The target was kinesin light chain from Desmophyllum pertusum, possibly a single domain of it.

Target sequence: MYIQKKIYGEKHADVGTSYNNLGVDHYRLGQYEQAQEYHEKALAIRKKNYGEEHADVAISCNNLGNDHLGLGQYDQALEYHEKALYIRRKIYGEEHARVANML

Starting nanobody, numbered sequentially along the chain: EVQLVESGGGVVQPGGSLRLSCAASGSISSINVMAWYRQAPGKQRELVALINEDGLSVSADSVKGRFTISRVNAKDTVYLQMNSLRPEDTALYYCYMDQIRGGKYYDYWGQGTLVTVSS

Computed backbone of the complex, before any changes:
Amino acid sequence: MYIQKKIYGEKHADVGTSYNNLGVDHYRLGQYEQAQEYHEKALAIRKKNYGEEHADVAISCNNLGNDHLGLGQYDQALEYHEKALYIRRKIYGEEHARVANML
Amino acid sequence: EVQLVESGGGVVQPGGSLRLSCAASGSISSINVMAWYRQAPGKQRELVALINEDGLSVSADSVKGRFTISRVNAKDTVYLQMNSLRPEDTALYYCYMDQIRGGKYYDYWGQGTLVTVSS
Repeated sequence: MYIQKKIYGEKHADVGTSYNNLGVDHYRLGQYEQAQEYHEKALAIRKKNYGEEHADVAISCNNLGNDHLGLGQYDQALEYHEKALYIRRKIYGEEHARVANML
Repeated sequence: EVQLVESGGGVVQPGGSLRLSCAASGSISSINVMAWYRQAPGKQRELVALINEDGLSVSADSVKGRFTISRVNAKDTVYLQMNSLRPEDTALYYCYMDQIRGGKYYDYWGQGTLVTVSS
């Protein structure tokens, strides 16, 4: 992964997307452990590319939450959902969603 | 523009039941997560239950076995069945939905419905 990022810098976003898509494919097949593995790889790459406070990182947290729901790991599922919400609040502010909803 | 409208709150005796419902006032395609949060007086808001697009769900430990979340995607509606209610469940209950569209999140929060559990 690090070697791939250093060699093909413009392609590291593609690697993160590829892992995310593999994770989603496994999730849809009910293969939640494999989905989790790929979604963790996608999360790691996205954090390195974009930092902690980015929409794609929040999406990876959402996907990991779903994987944990499928595995019956309910404490981790709740934790990842709250991480995704926390990241969104950092990006858009706490009032952003309420203002959009009320308008 | 979308508003979430909660209903079903009220006053109930310990051991009683209530069913909260929440519907979006407009059309939301591709709702990701629906959830219920609550905030008791003087407390931090807490996640009570969550259900994803595929219907997989979880309730917080404090309400596990007593509260059940469910959703009807065709109506953009989420429910919270609350059984065996206790005085510590007294709180303002908030409906939450989100949507991931075009790589962006859109969060929707209701204004809350009050649940009071008292003898």

All structures here were computed, and every effect on binding came from a calculated assessment of the interface, with nothing measured in the laboratory.

The first design made two mutations in the binder's CDR2, L50Y and D54Q. Leu50 had rested against the target's His81, while Asp54 had lain against the target's Tyr27 and hydrogen-bonded to it. Predicted affinity fell sharply, and the starting nanobody remained the baseline. The variant could not be placed on the target with confidence, so there were no new contacts to inspect. A tyrosine ring may have been too bulky for the space at position 50, but the longer, uncharged glutamine could also have contributed.

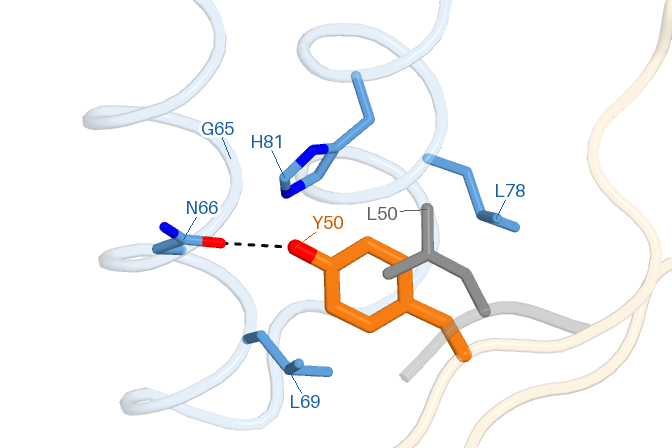
L50Y is shown near the target's Asn66, Leu69, Leu78 and His81, with the old side chain in gray, the new one in orange and target residues in blue. These views use one predicted model apiece and draw its polar contacts as dashes; the description keeps to bonds found in a majority of the models.

V58A shortened a CDR2 side chain that had sat against the target's Leu69, Tyr74 and Leu78. The modelled interaction got stronger, and this design became the baseline. Alanine kept the contacts with Tyr74 and Leu78 and gave up Leu69. Meanwhile the binder's Leu50 gained contact with Leu69 and Leu78, and its Glu53 formed a salt bridge with the target's Arg28, although its Tyr105 lost touch with the target's Ala58. The smaller side chain probably let this face of the nanobody settle more closely onto the hydrophobic patch.

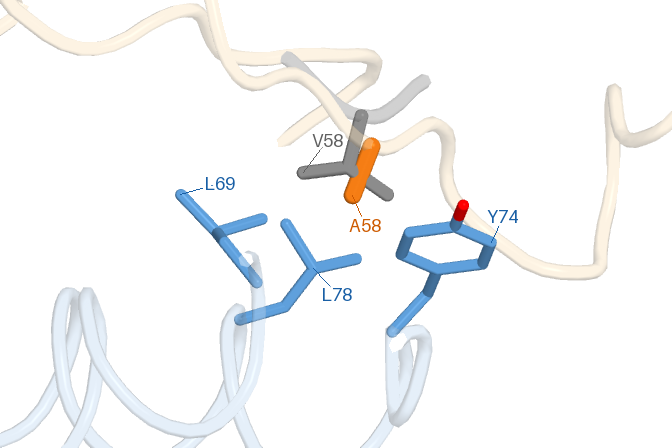
V58A is shown with the target's Leu69, Tyr74 and Leu78.

In CDR3, Y96W enlarged an aromatic residue that had leaned on the target's Leu85. Predicted affinity stayed about the same, and the mutation was not kept. Tryptophan also lay against Leu85, while the binder's Asn32 lost its hydrogen bond to the target's Asn62. The larger ring seemed to fit without finding any additional partner.

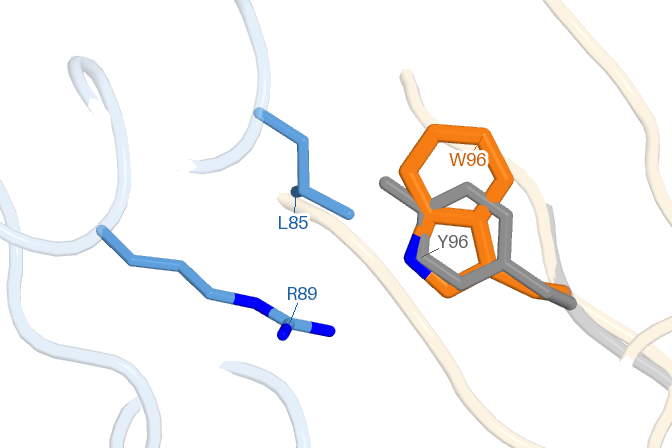
Y96W is shown beside the target's Leu85 and Arg89.

A58I put a branched side chain where the binder's alanine had contacted the target's Tyr74 and Leu78. The modelled interaction became far weaker, so alanine stayed. No reliable arrangement of the complex emerged. Isoleucine suits a hydrophobic patch chemically, which made size the likelier problem: the predictions ranked alanine above valine, and isoleucine well below alanine, as expected if added bulk held the two surfaces apart.

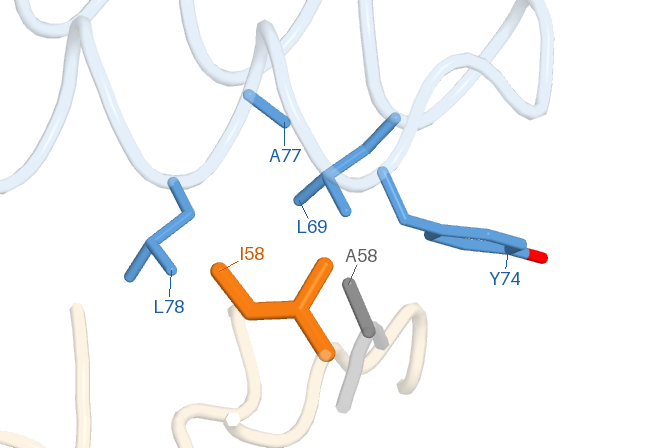
A58I is shown among the target's Leu69, Tyr74, Ala77 and Leu78.

With Y96I, the binder traded the ring that lay on the target's Leu85 for a shorter aliphatic group. There was little change in predicted affinity, and the baseline kept its tyrosine. Isoleucine only grazed Leu85, and salt bridges from the binder's Glu53 and Asp54 to the target's Arg28 disappeared. Apparently neither close packing at position 96 nor those charge pairs contributed much.

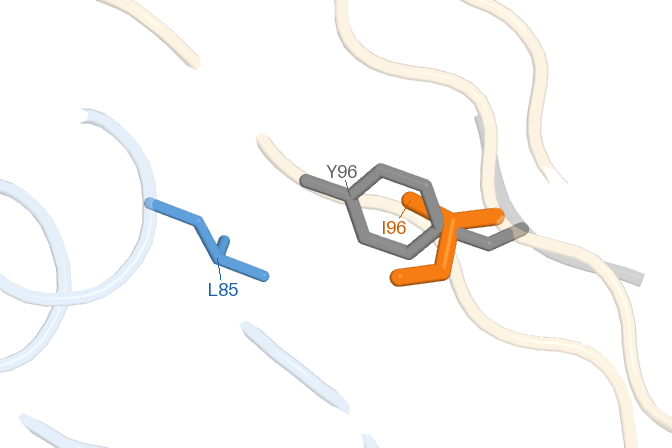
Y96I is shown next to the target's Leu85.

Two neighbouring CDR3 residues changed together in K104R and Y105F. Lys104 had made no consistent contact with the target, and Tyr105 had lain against the target's Arg88. Predicted affinity rose, and both mutations entered the baseline. Arg104 now rested on the target's Tyr92, and Phe105 spread across the target's Ala58, Ile59, Asn62 and Arg88. The salt bridges from the binder's Glu53 and Asp54 to Arg28 were again absent. Arginine's flat end can lie well on an aromatic ring, and removing tyrosine's hydroxyl may have eased the fit against a partly nonpolar surface. Either mutation, or both, could have produced the gain.

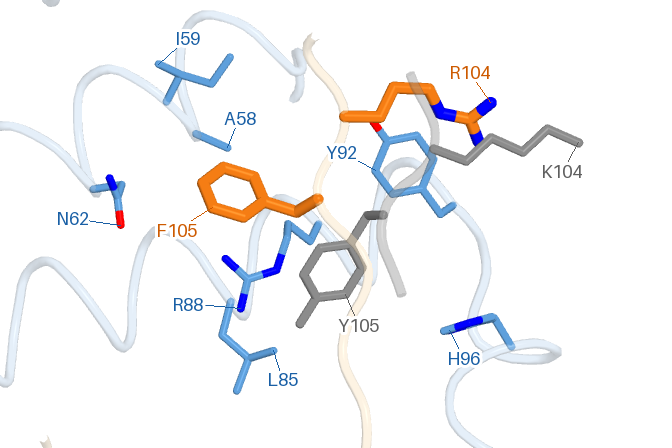
K104R and Y105F are shown with the target's Ala58, Ile59, Asn62, Arg88 and Tyr92.

Another CDR3 design paired Y96R with F105I. In the baseline, Tyr96 touched the target's Leu85 and hydrogen-bonded to its Arg88, while Phe105 covered the target's Ala58, Ile59, Asn62 and Arg88. The modelled interaction was essentially unchanged, and neither mutation was carried forward. Arg96 kept the Leu85 contact and formed a salt bridge with the target's Glu82, whereas Ile105 retained only Ile59 and Arg88. Elsewhere, the binder's Arg104 gained a hydrogen bond to Tyr92 and its Leu50 lost contact with Leu69. New polar contacts might have offset the reduced packing, or each mutation might simply have mattered little.

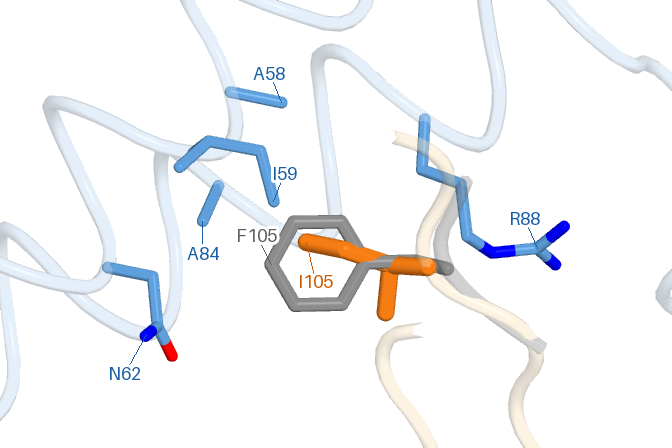
F105I is shown with the target's Ala58, Ile59, Asn62 and Arg88.

D107R reversed the charge of a CDR3 residue that had only brushed the target's Leu85, Arg89 and His96. Predicted affinity dropped steeply, and the mutation was discarded. The model gave no trustworthy binding geometry. Electrostatics offered a likely reason, since a long, positive side chain had been introduced near the target's Arg88 and Arg89, and Asp107 had paired with Arg88 in the starting design. Charge acts at a distance, so a residue with little direct contact can still be sensitive to mutation.

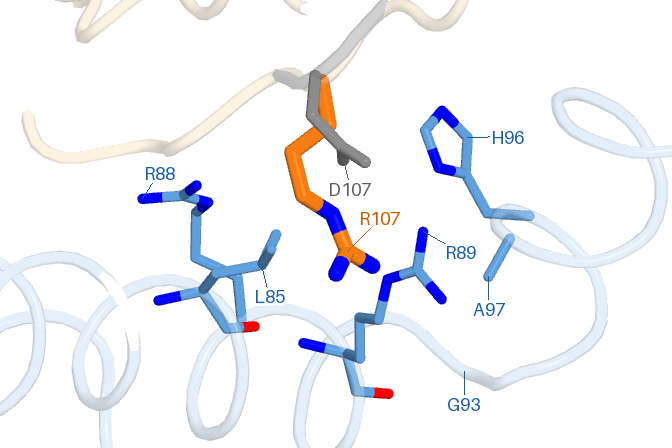
D107R, laid onto the baseline's pose, is shown near the target's Leu85, Arg88, Arg89 and His96.

R104V replaced the CDR3 arginine that rested on the target's Tyr92 with a small hydrophobic residue. The modelled interaction held steady, and arginine remained in the baseline. Valine contacted Tyr92 too, and the binder's Tyr106 and Tyr108 picked up contacts with the target's Ala100 and Asn101, respectively. This suggested that position 104 needed neither a positive charge nor arginine's particular shape, though the extra contacts may have masked a small cost.

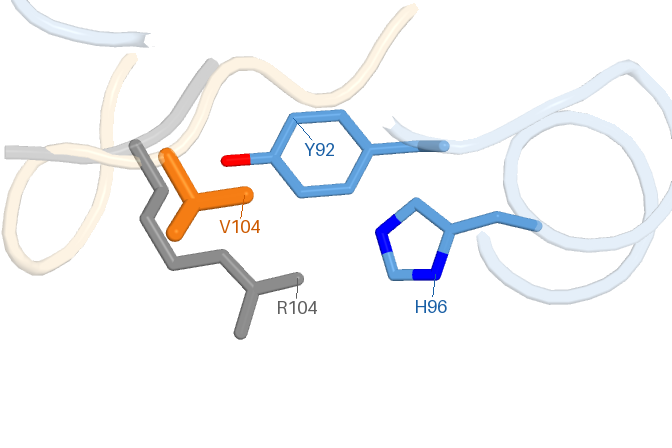
R104V is shown beside the target's Tyr92 and His96.

In CDR1, V33I added a carbon to a side chain that had made only glancing contact with the target's Asn62 and His81. Predicted affinity hardly moved, so the baseline stood. Isoleucine made fuller contact with His81. There seemed to be room for it, but the added surface was probably too small to matter.

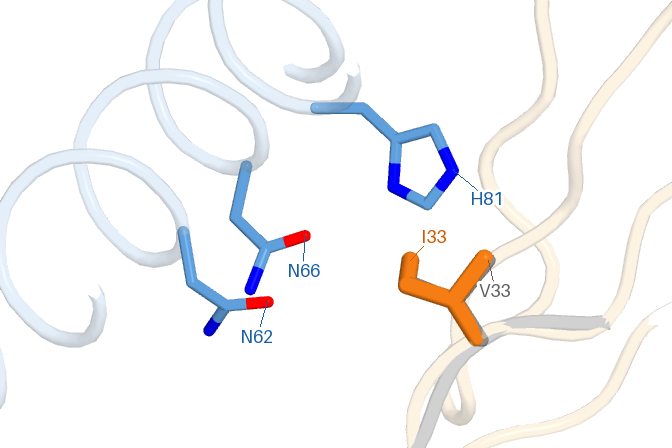
V33I is shown with the target's Asn62, Asn66 and His81.

N52G removed a CDR2 side chain that had hydrogen-bonded to the target's Tyr27 and Asn66 and lain against its Leu69. The modelled interaction weakened greatly, and asparagine was retained. Glycine scarcely reached Leu69, and the nanobody shifted on the target. The binder's Asp54, Arg104 and Phe105 lost their packing against Tyr27, Tyr92 and Ile59, respectively. Its Asn32 gained a hydrogen bond to Asn66 and its Ile100 met Ile59, but these did not make up the difference. An asparagine amide can both donate and accept hydrogen bonds, and this one probably helped fix the orientation of the whole binder. Glycine's flexibility may also have loosened the loop.

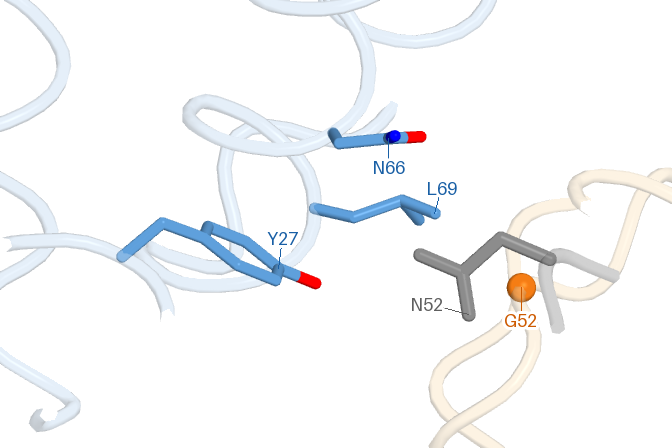
N52G is shown with the target's Tyr27, Asn66 and Leu69.

S59Y placed a large ring at a CDR2 position where serine had just skimmed the target's Leu78. The result was no appreciable change in predicted affinity, and the mutation was left behind. Tyr59 and the binder's Lys64 both came to lie against the target's Tyr74, while the binder's Asp54 lost its packing on Tyr27. A gain at one end of the CDR2 contact may have been balanced by the loss at the other.

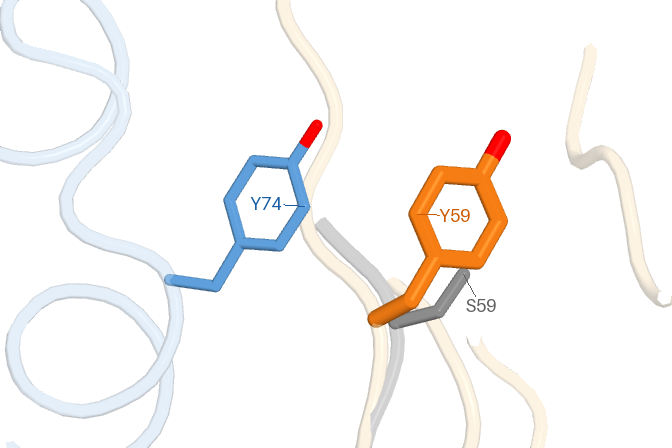
S59Y is shown next to the target's Tyr74.

D54S took the charge and some length from the CDR2 residue that had both touched and hydrogen-bonded to the target's Tyr27. The modelled interaction was about as strong as before, and aspartate stayed. Serine preserved the hydrogen bond without the packing. A short polar side chain thus appeared sufficient, with no evident need for a negative charge.

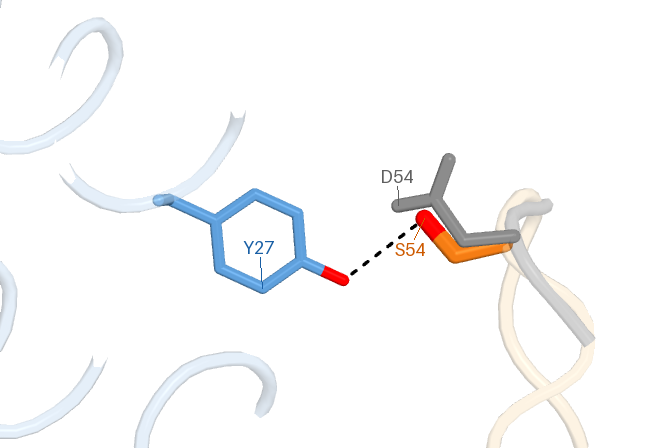
D54S is shown beside the target's Tyr27.

D54E and F105Y were then made together. The binder's Asp54 had its hydrogen bond and packing with the target's Tyr27, and Phe105 lay across the target's Ala58, Ile59, Asn62 and Arg88. Predicted affinity fell, leaving the baseline as it was. Glu54 kept both interactions with Tyr27. Tyr105 gained a hydrogen bond to Asn62 but no longer touched the target's Ala58. The result was consistent with the earlier gain when phenylalanine came in, perhaps because a hydroxyl here hindered packing. Glutamate's extra length and flexibility could equally have been costly, so the loss could not be assigned to either mutation.

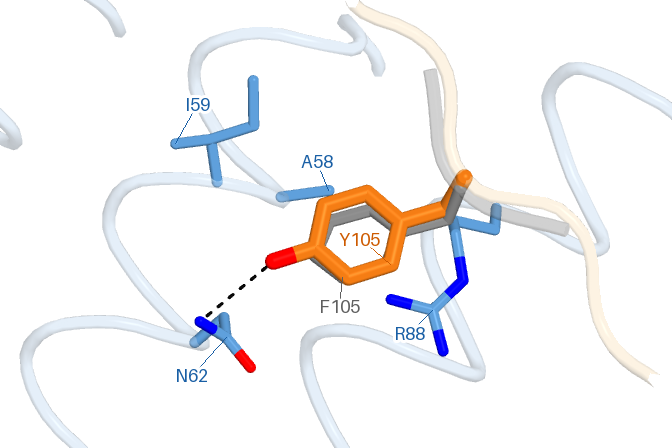
F105Y is shown with the target's Ala58, Ile59, Asn62 and Arg88.

D98K swapped negative for positive at the CDR3 residue that formed a salt bridge with the target's Arg88. The modelled interaction got much weaker, and the mutation was dropped. How the variant would sit on the target was left uncertain. Lysine most likely turned an attraction to Arg88 into a repulsion, echoing the charge reversal at position 107.

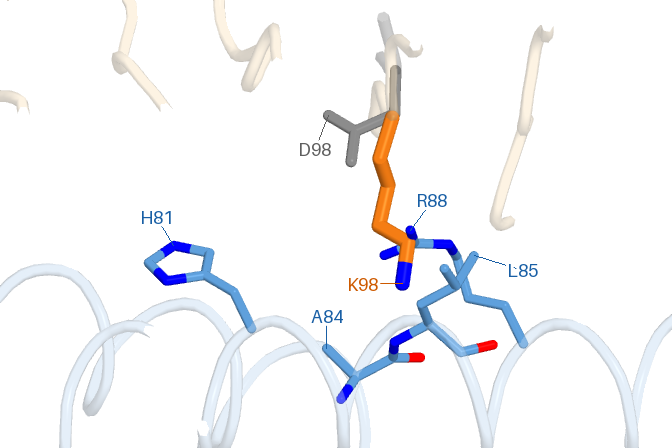
D98K, laid onto the baseline's pose, is shown near the target's His81, Leu85 and Arg88.

N32R in CDR1 was combined with A58V in CDR2. The binder's Asn32 had hydrogen-bonded to the target's Asn62, and the binder's Ala58 had nestled against the target's Tyr74 and Leu78. Predicted affinity fell a long way, and neither mutation was adopted. The calculation did not settle on a credible complex. Valine had already ranked below alanine, but it had still allowed a defined interface in the starting design. That hinted at a further penalty from the long, charged Arg32, although arginine was never tried alone.

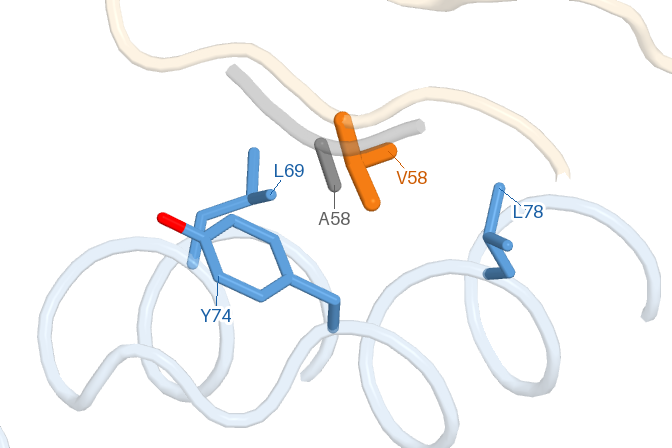
A58V is shown with the target's Leu69, Tyr74 and Leu78.

The best design overall carried V58A, K104R and Y105F. Its predicted affinity was far higher than that of the starting nanobody, and its interface was modelled with confidence.

Final sequence: EVQLVESGGGVVQPGGSLRLSCAASGSISSINVMAWYRQAPGKQRELVALINEDGLSASADSVKGRFTISRVNAKDTVYLQMNSLRPEDTALYYCYMDQIRGGRFYDYWGQGTLVTVSS

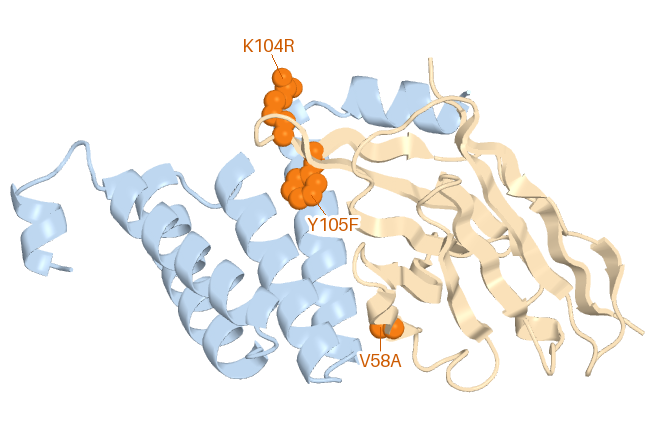
The final complex is shown with the target in pale blue, the binder in pale orange and the side chains that differ from the start as orange spheres.

Against this helical site, the predictions favored a close hydrophobic fit held in place by polar anchors. The target's Leu69, Tyr74 and Leu78 were best met by a small alanine at binder position 58, with leucines at 47, 50 and 56 packing nearby. The binder's Asn52 appeared central through its bonds to the target's Tyr27 and Asn66, supported by a short polar residue at 54. The best design also kept hydrogen bonds from its Asn32 and Tyr37 to the target's Asn62 and Glu82.

In CDR3, the predictions favored keeping Asp98 and Asp107 near the target's Arg88 and Arg89. They also favored, as a pair, phenylalanine at 105 over the target's Ala58 and Ile59 and arginine at 104 on its Tyr92, where valine served about as well. Binder positions 33, 59 and 96 tolerated the substitutions tried without predicted benefit. The changes to avoid were added bulk at 58, loss of the Asn52 side chain and positive charge at 98 or 107. Tyrosine at 50, arginine at 32 and longer side chains at 54 also warranted caution, though each was seen only alongside another mutation.